Changes to a nanobody against a RelE/ParE family toxin

The target was a type II toxin-antitoxin system RelE/ParE family toxin from Bacteroidota.

Target sequence: MNFNYTLHPAAQKEYEQSVKWYLKRSLKVASRFVQTVENGFDLICASPYLWPHKYKHYREYHLKKYPFTIVYSIEPTRNLVVIIAIYHQKRAPEKKFR

Starting nanobody, numbered sequentially along the chain: EVQLLESGGGLVQPGGSLRLSCAASGRLFLIRRLAWFRQAPGKERELVSEIRRQGRTNYADSVKGRFTISRDNSKNTLYLQMNSLKPEDTAVYYCNAGDILNPGRTSYWGQGTLVTVSS

All structures and binding effects here came from computation, not measurement.

1. F29W, R56Q, I100Q and P103R together made the starting nanobody far less likely to bind, by the model. Its F29 had lain against target L27, A30, S31 and V34, and I100 against target Y15 and V34. The variant could not be placed reliably, so crowding by tryptophan or a poorly suited polar glutamine remained guesses.

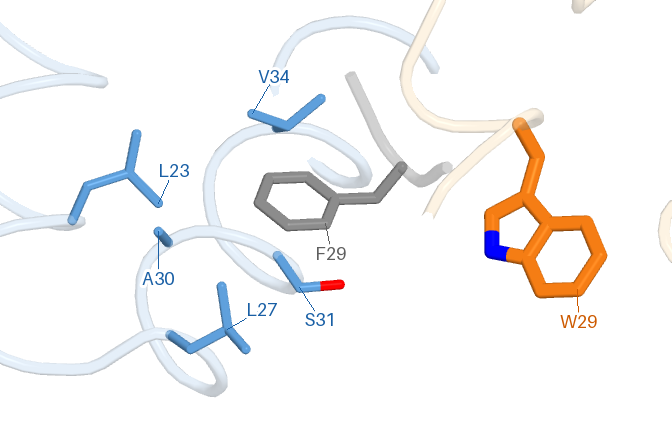
F29W overlaid on the earlier pose near target L27, S31 and V34, with the old side chain gray, the new orange and target residues blue. Dashes in these pictures mark polar contacts in a single prediction; the discussion ignores those that don't recur across predictions.

2. With R27N, R32N, R52Y and P103V, the nanobody badly underperformed the start in silico. The arginines had only grazed the target, while P103 had rested on target Q12. No dependable pose emerged, and those light contacts did little to explain the drop.

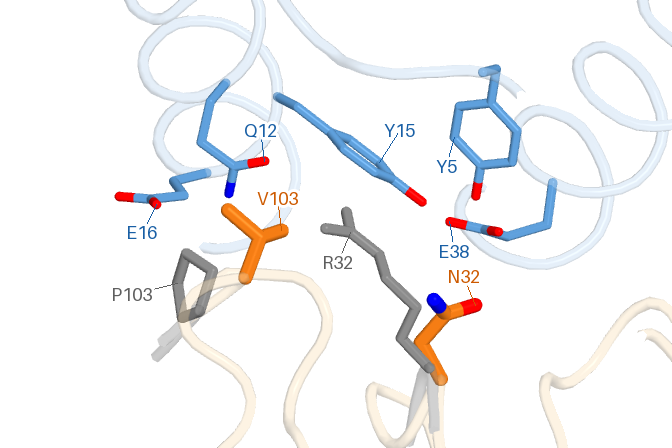
P103V and R32N overlaid on the earlier pose near target Q12, Y15 and E38.

3. F29Y, L30F and L101G were expected to hurt greatly, so the start was kept. The placement was uncertain, but glycine removed the side chain that had covered target E16 and V19, and may also have loosened CDR3.

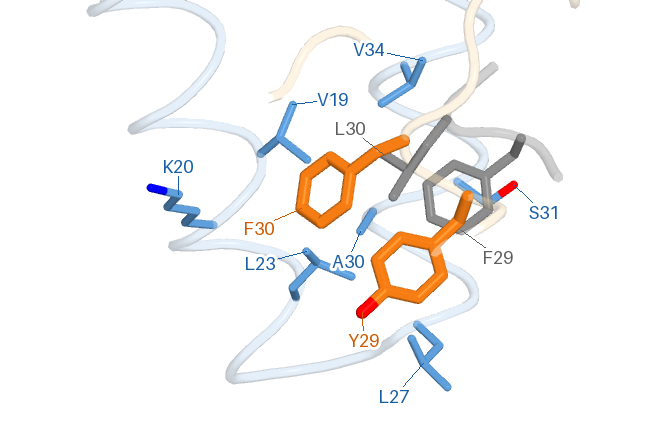
F29Y and L30F beside target V19, L23, L27 and V34.

4. L101F and P103H, both in CDR3, outperformed the start in silico and were carried forward. F101 kept the leucine's contacts with target E16 and V19 and reached K20, while H103 touched target P9 as well as Q12. Binder N102 gained a backbone hydrogen bond to target E16, I100 traded target V34 for V19, and binder Q54 left target D42. The larger rings plausibly covered this helix more fully.

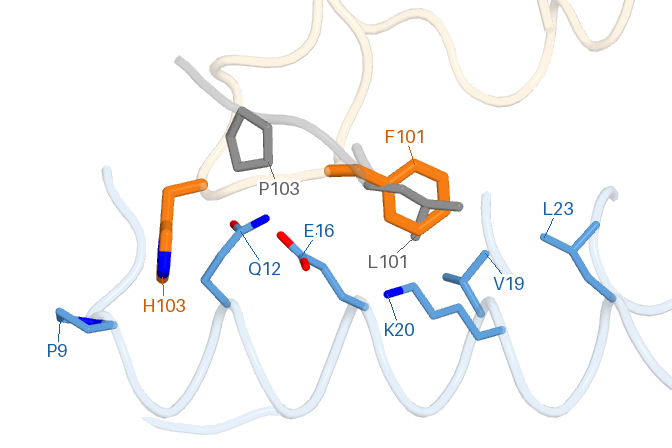
L101F and P103H with target P9, Q12, E16, V19 and K20.

5. Adding F29D, R32V, I100V and H103T made binding more likely, by the model, and gave the new best design so far. The pose shifted: D29 touched target L27 and formed a backbone hydrogen bond to S31, while binder L30 settled onto target V19, L23 and L27. V100 retained the backbone bond to target Q12 and added E16 and V34 to its packing. V32 leaned on target E38 in place of a salt bridge, T103 made no lasting contact, and binder N102 lost its bond. Better hydrophobic burial may have outweighed these losses.

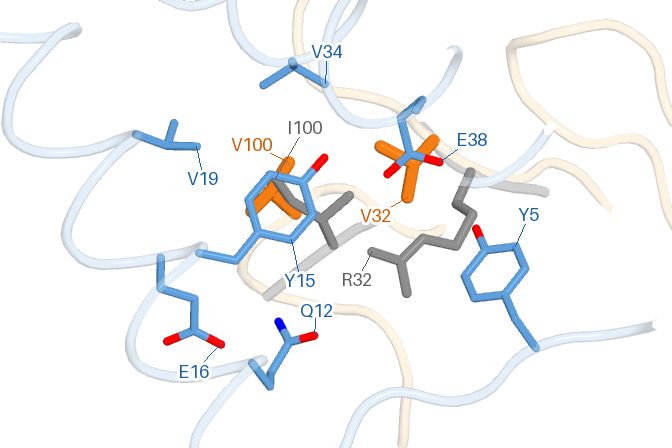
I100V and R32V with target Q12, Y15, V19, V34 and E38.

6. The reversions D29F and V32R were expected to hurt severely. F29 regained its broad contact around target A30, and R32 its salt bridge to target E38, but binder L30 lost V19, L23 and L27 on the target. This suggested that seating the leucine mattered more than the restored contacts.

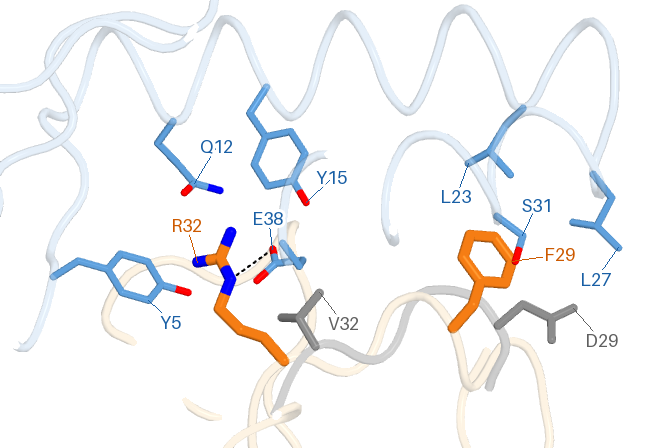
D29F and V32R with target L23, L27, S31 and E38.

7. D29N with L30V underperformed the best design so far in silico. N29 made the same contacts as the aspartate, whereas V30 kept target V19 and found V34 but gave up L23, L27 and A30. Valine was probably too short to span the patch, though the lost charge at binder position 29 could also have mattered.

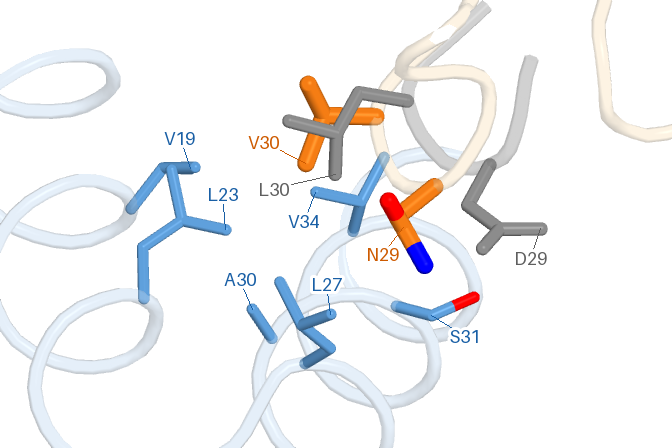
L30V and D29N with target V19, L23, L27 and S31.

8. By the model, L30W, V32L, V100A and F101Y left the nanobody much less likely to bind. It adopted another pose, in which none of the new residues held the target. Tryptophan may have overfilled the leucine's site, and alanine underfilled the space by target Y15 and V34.

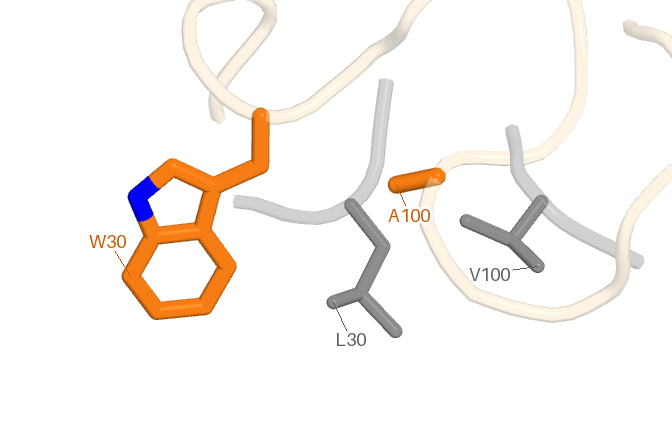
L30W and V100A, with the old binder superposed on the new pose.

9. V32R and Q54S were expected to make little difference and were not kept. R32 formed a salt bridge with target E38, hydrogen-bonded to Y5 and touched Y15, while S54 kept target D42 but lost E38. Binder R53 and R56 also gained contacts. The cost of stripping water from charged groups perhaps offset the new bonds.

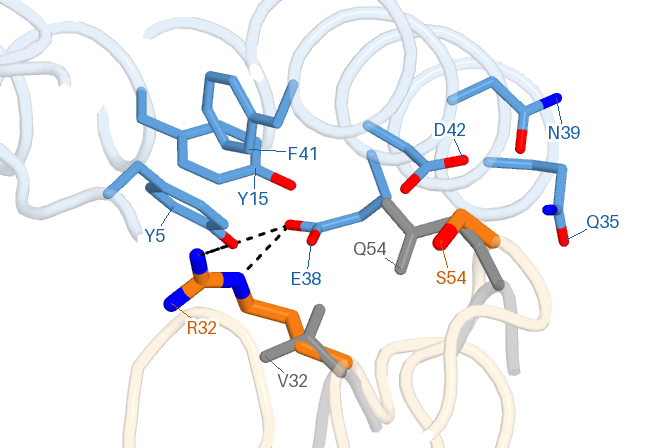
V32R and Q54S with target Y5, Y15, E38 and D42.

10. D29F, V32R and Q54N underperformed heavily in silico. In a shifted pose, N54 only brushed the target, while binder R32 and R53 made salt bridges to target E38 and D42, respectively. Binder L30 again lost its hydrophobic patch. Since V32R had been tolerated in trial 9, the likelier cause was F29 displacing its neighbor.

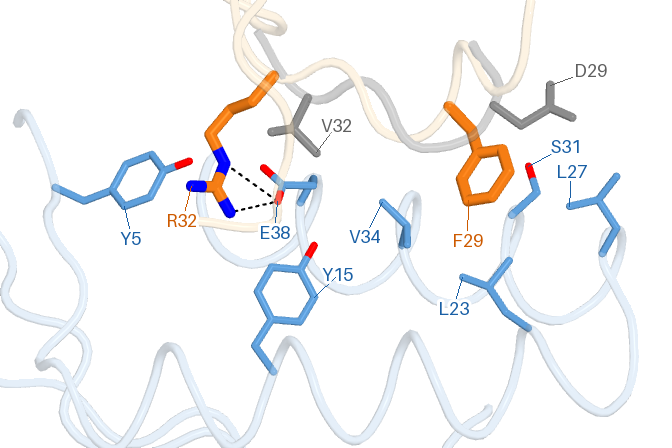
D29F and V32R with target Y5, L27, S31 and E38.

11. Q54L, N58W and G98D were expected to help, and this variant became the best design so far. In CDR2, L54 lay against target Q35 and N39, whereas the glutamine had met E38 and D42. W58 only skimmed target N4, and D98 had no stable contact. Leucine packing against the carbon portions of polar side chains was a plausible gain, but the other changes could have acted indirectly.

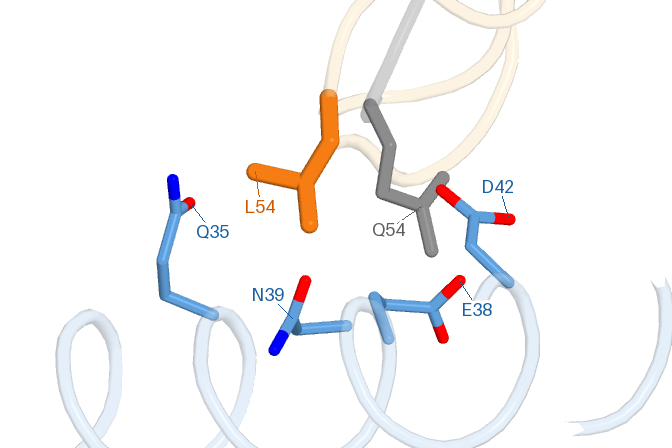
Q54L with target Q35, E38, N39 and D42.

12. D29S, L30S and R52T made binding far less likely, by the model. The nanobody moved to a different pose, losing the CDR1 contacts around target L27 and the packing of binder R52 on target Y5. Small, polar serine was presumably a poor substitute for leucine on a nonpolar surface.

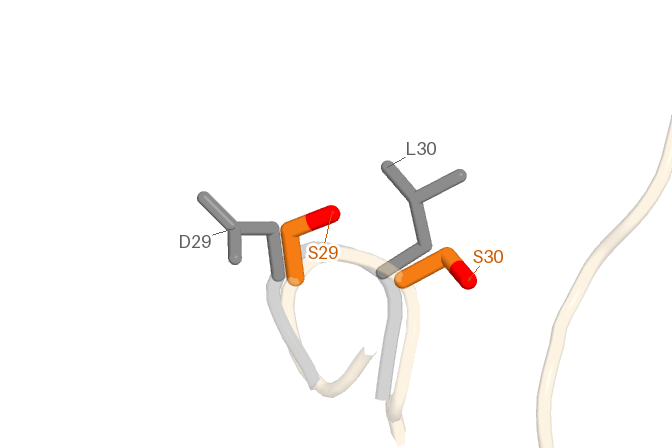
L30S and D29S, with the old binder laid over the new pose.

13. In silico, D29Y, R56K, V100S and F101V underperformed by a wide margin. No trustworthy pose was found. V100 and F101 had together covered the target helix from Y15 to L23, and smaller residues probably left it partly exposed. Lysine may also have failed to reproduce the hydrogen bond from binder R56 to the backbone of target F3.

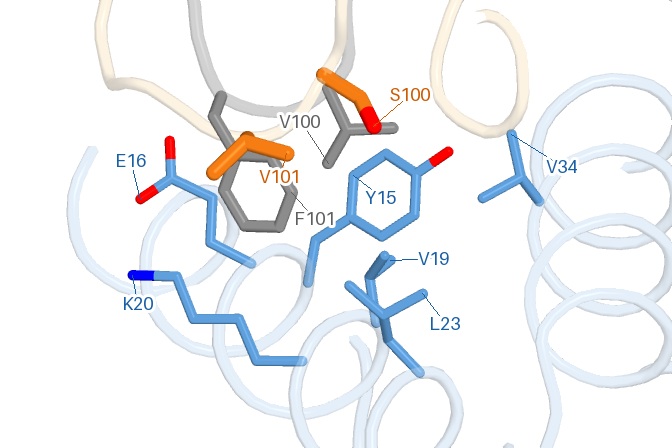
V100S and F101V with target Y15, E16, V19 and K20.

14. L30D, L54N, V100K and F101S were expected to hurt badly. The pose changed, and all these positions lost their hold on the target. Each swapped a hydrophobic side chain for a polar or charged one, which would probably be costly to bury, especially around target V19.

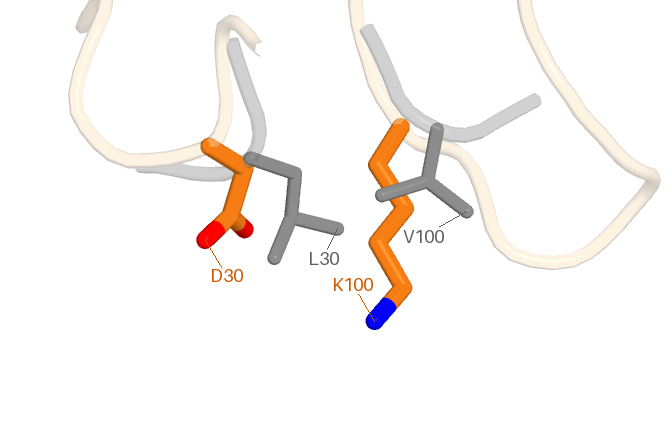
V100K and L30D, with the old binder aligned to the new pose.

15. A variant carrying D29N, L54I and V100F was much less likely to bind, by the model. Its placement was unresolved. V100 had fitted among target Y15, E16, V19 and V34, where a phenyl ring may have been too large to preserve the backbone bond to Q12.

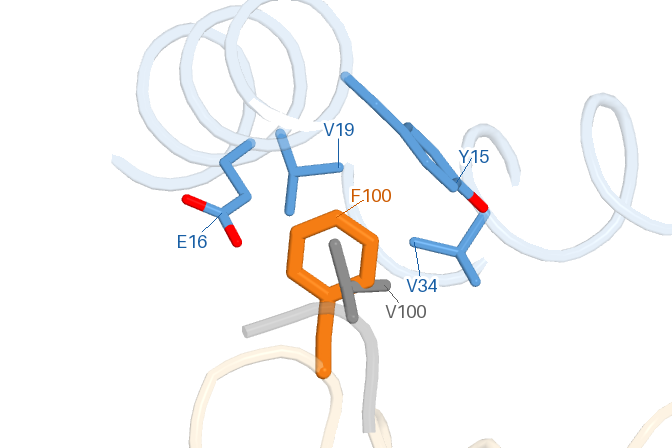
V100F with target Y15, E16, V19 and V34.

16. D29I and L30I sharply underperformed in silico. I29 lost the backbone bond to target S31, and I30 kept target L27 and A30 but exchanged V19 and L23 for V34. Binder L54 picked up target E38, but binder R53 lost its bonds to target S31 and its contact with V34. Hydrophobicity alone seemed insufficient, perhaps because isoleucine branches too near the backbone for this loop.

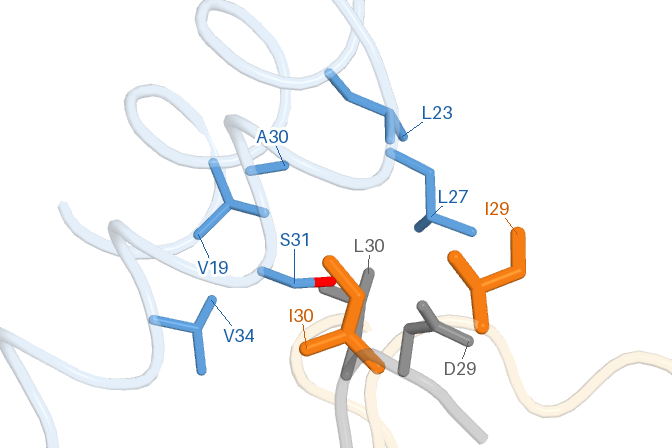
L30I and D29I with target V19, L23, L27, S31 and V34.

17. L30I, R53K, R56E and F101L were expected to hurt a great deal. The model gave no firm pose. Binder R53 had hydrogen-bonded to target S31 and Q35, a network that lysine could struggle to match, and E56 might have been repelled by target D42.

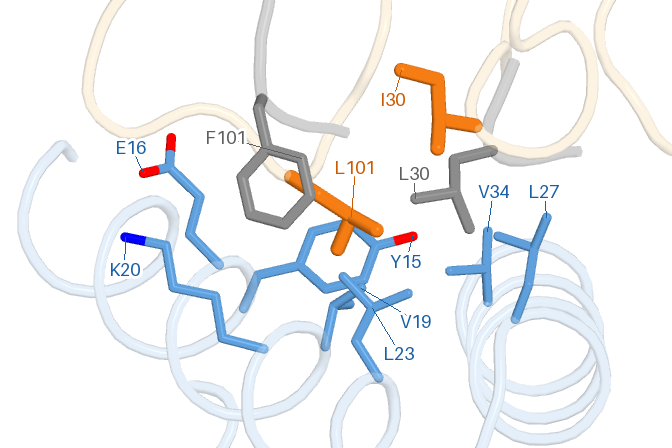
L30I and F101L overlaid on the earlier pose near target V19, K20 and L23.

18. With L30S, R52H and R53A, binding became far less likely, by the model. No convincing complex was predicted. Serine offered little for target V19, L23 and L27 to pack against, and alanine lacked the hydrogen-bonding side chain of binder R53, so either loss could have contributed.

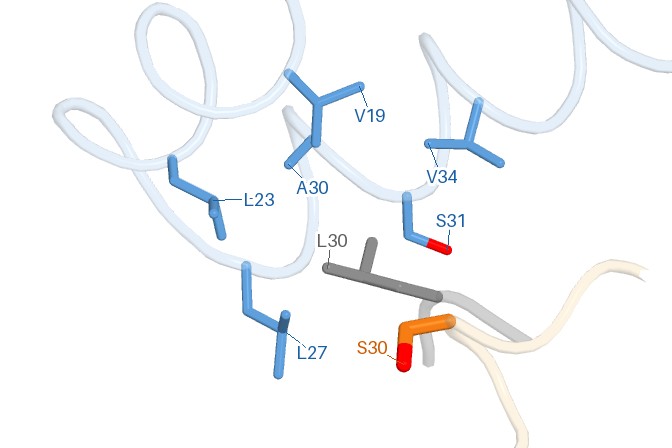
L30S overlaid on the earlier pose near target V19, L23 and L27.

19. L30N, R53K, L54M and R56K greatly underperformed in silico. The nanobody took another pose, with none of these residues engaged. The lysines preserved charge but not arginine's hydrogen-bond geometry, though polar N30 alone might have explained the result.

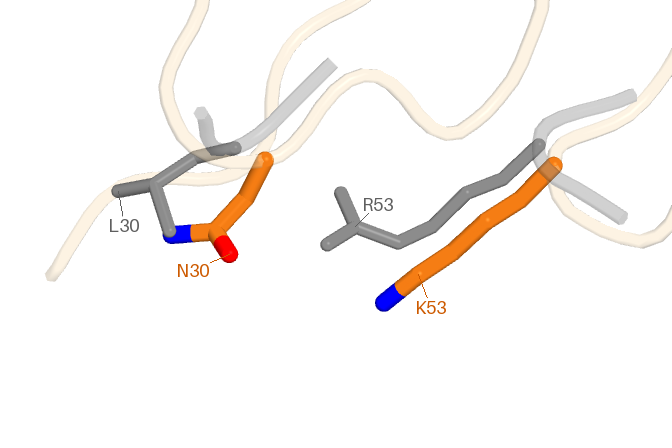
L30N and R53K, with the old binder superposed on the new pose.

The best design overall came from trial 11 and far outperformed the start in silico, with a confidently predicted interface. It carried F29D, R32V, Q54L, N58W, G98D, I100V, L101F and P103T.

Final sequence: EVQLLESGGGLVQPGGSLRLSCAASGRLDLIVRLAWFRQAPGKERELVSEIRRLGRTWYADSVKGRFTISRDNSKNTLYLQMNSLKPEDTAVYYCNADDVFNTGRTSYWGQGTLVTVSS

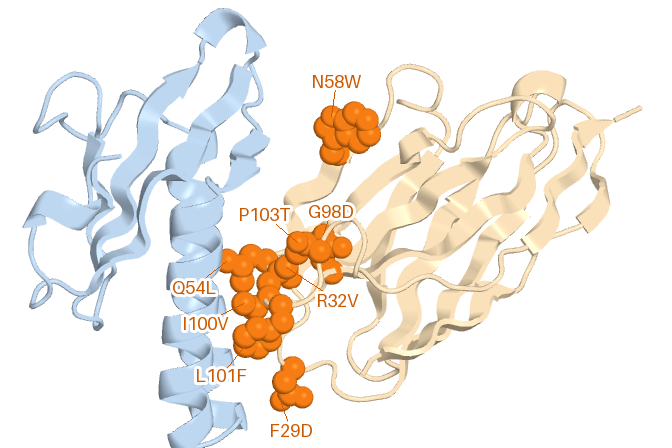
The final complex, with the target pale blue, the binder pale orange and side chains differing from the start as orange spheres.

The predictions favored closely fitted hydrophobic side chains around target V19: leucine at binder position 30 reaching target L23 and L27, valine at 100 against target Y15 and V34 with a backbone bond to Q12, and phenylalanine at 101 extending to target K20. Aspartate at binder position 29 appeared to leave room for the leucine while making a backbone bond to target S31. In CDR2, the favored design used R53 to hydrogen-bond with target S31 and Q35, R56 to reach the backbone of target F3, R52 against target Y5, and L54 against target Q35 and N39. Binder position 32 accepted valine or arginine beside target E38.

The predictions disfavored aromatic residues at binder position 29 once L30 was seated, replacements for L30 or R53, polar or poorly sized residues at 100, and smaller ones at 101. Added salt bridges did not appear to make up for lost hydrophobic packing. Because changes always came in groups, each single-position preference remained an inference.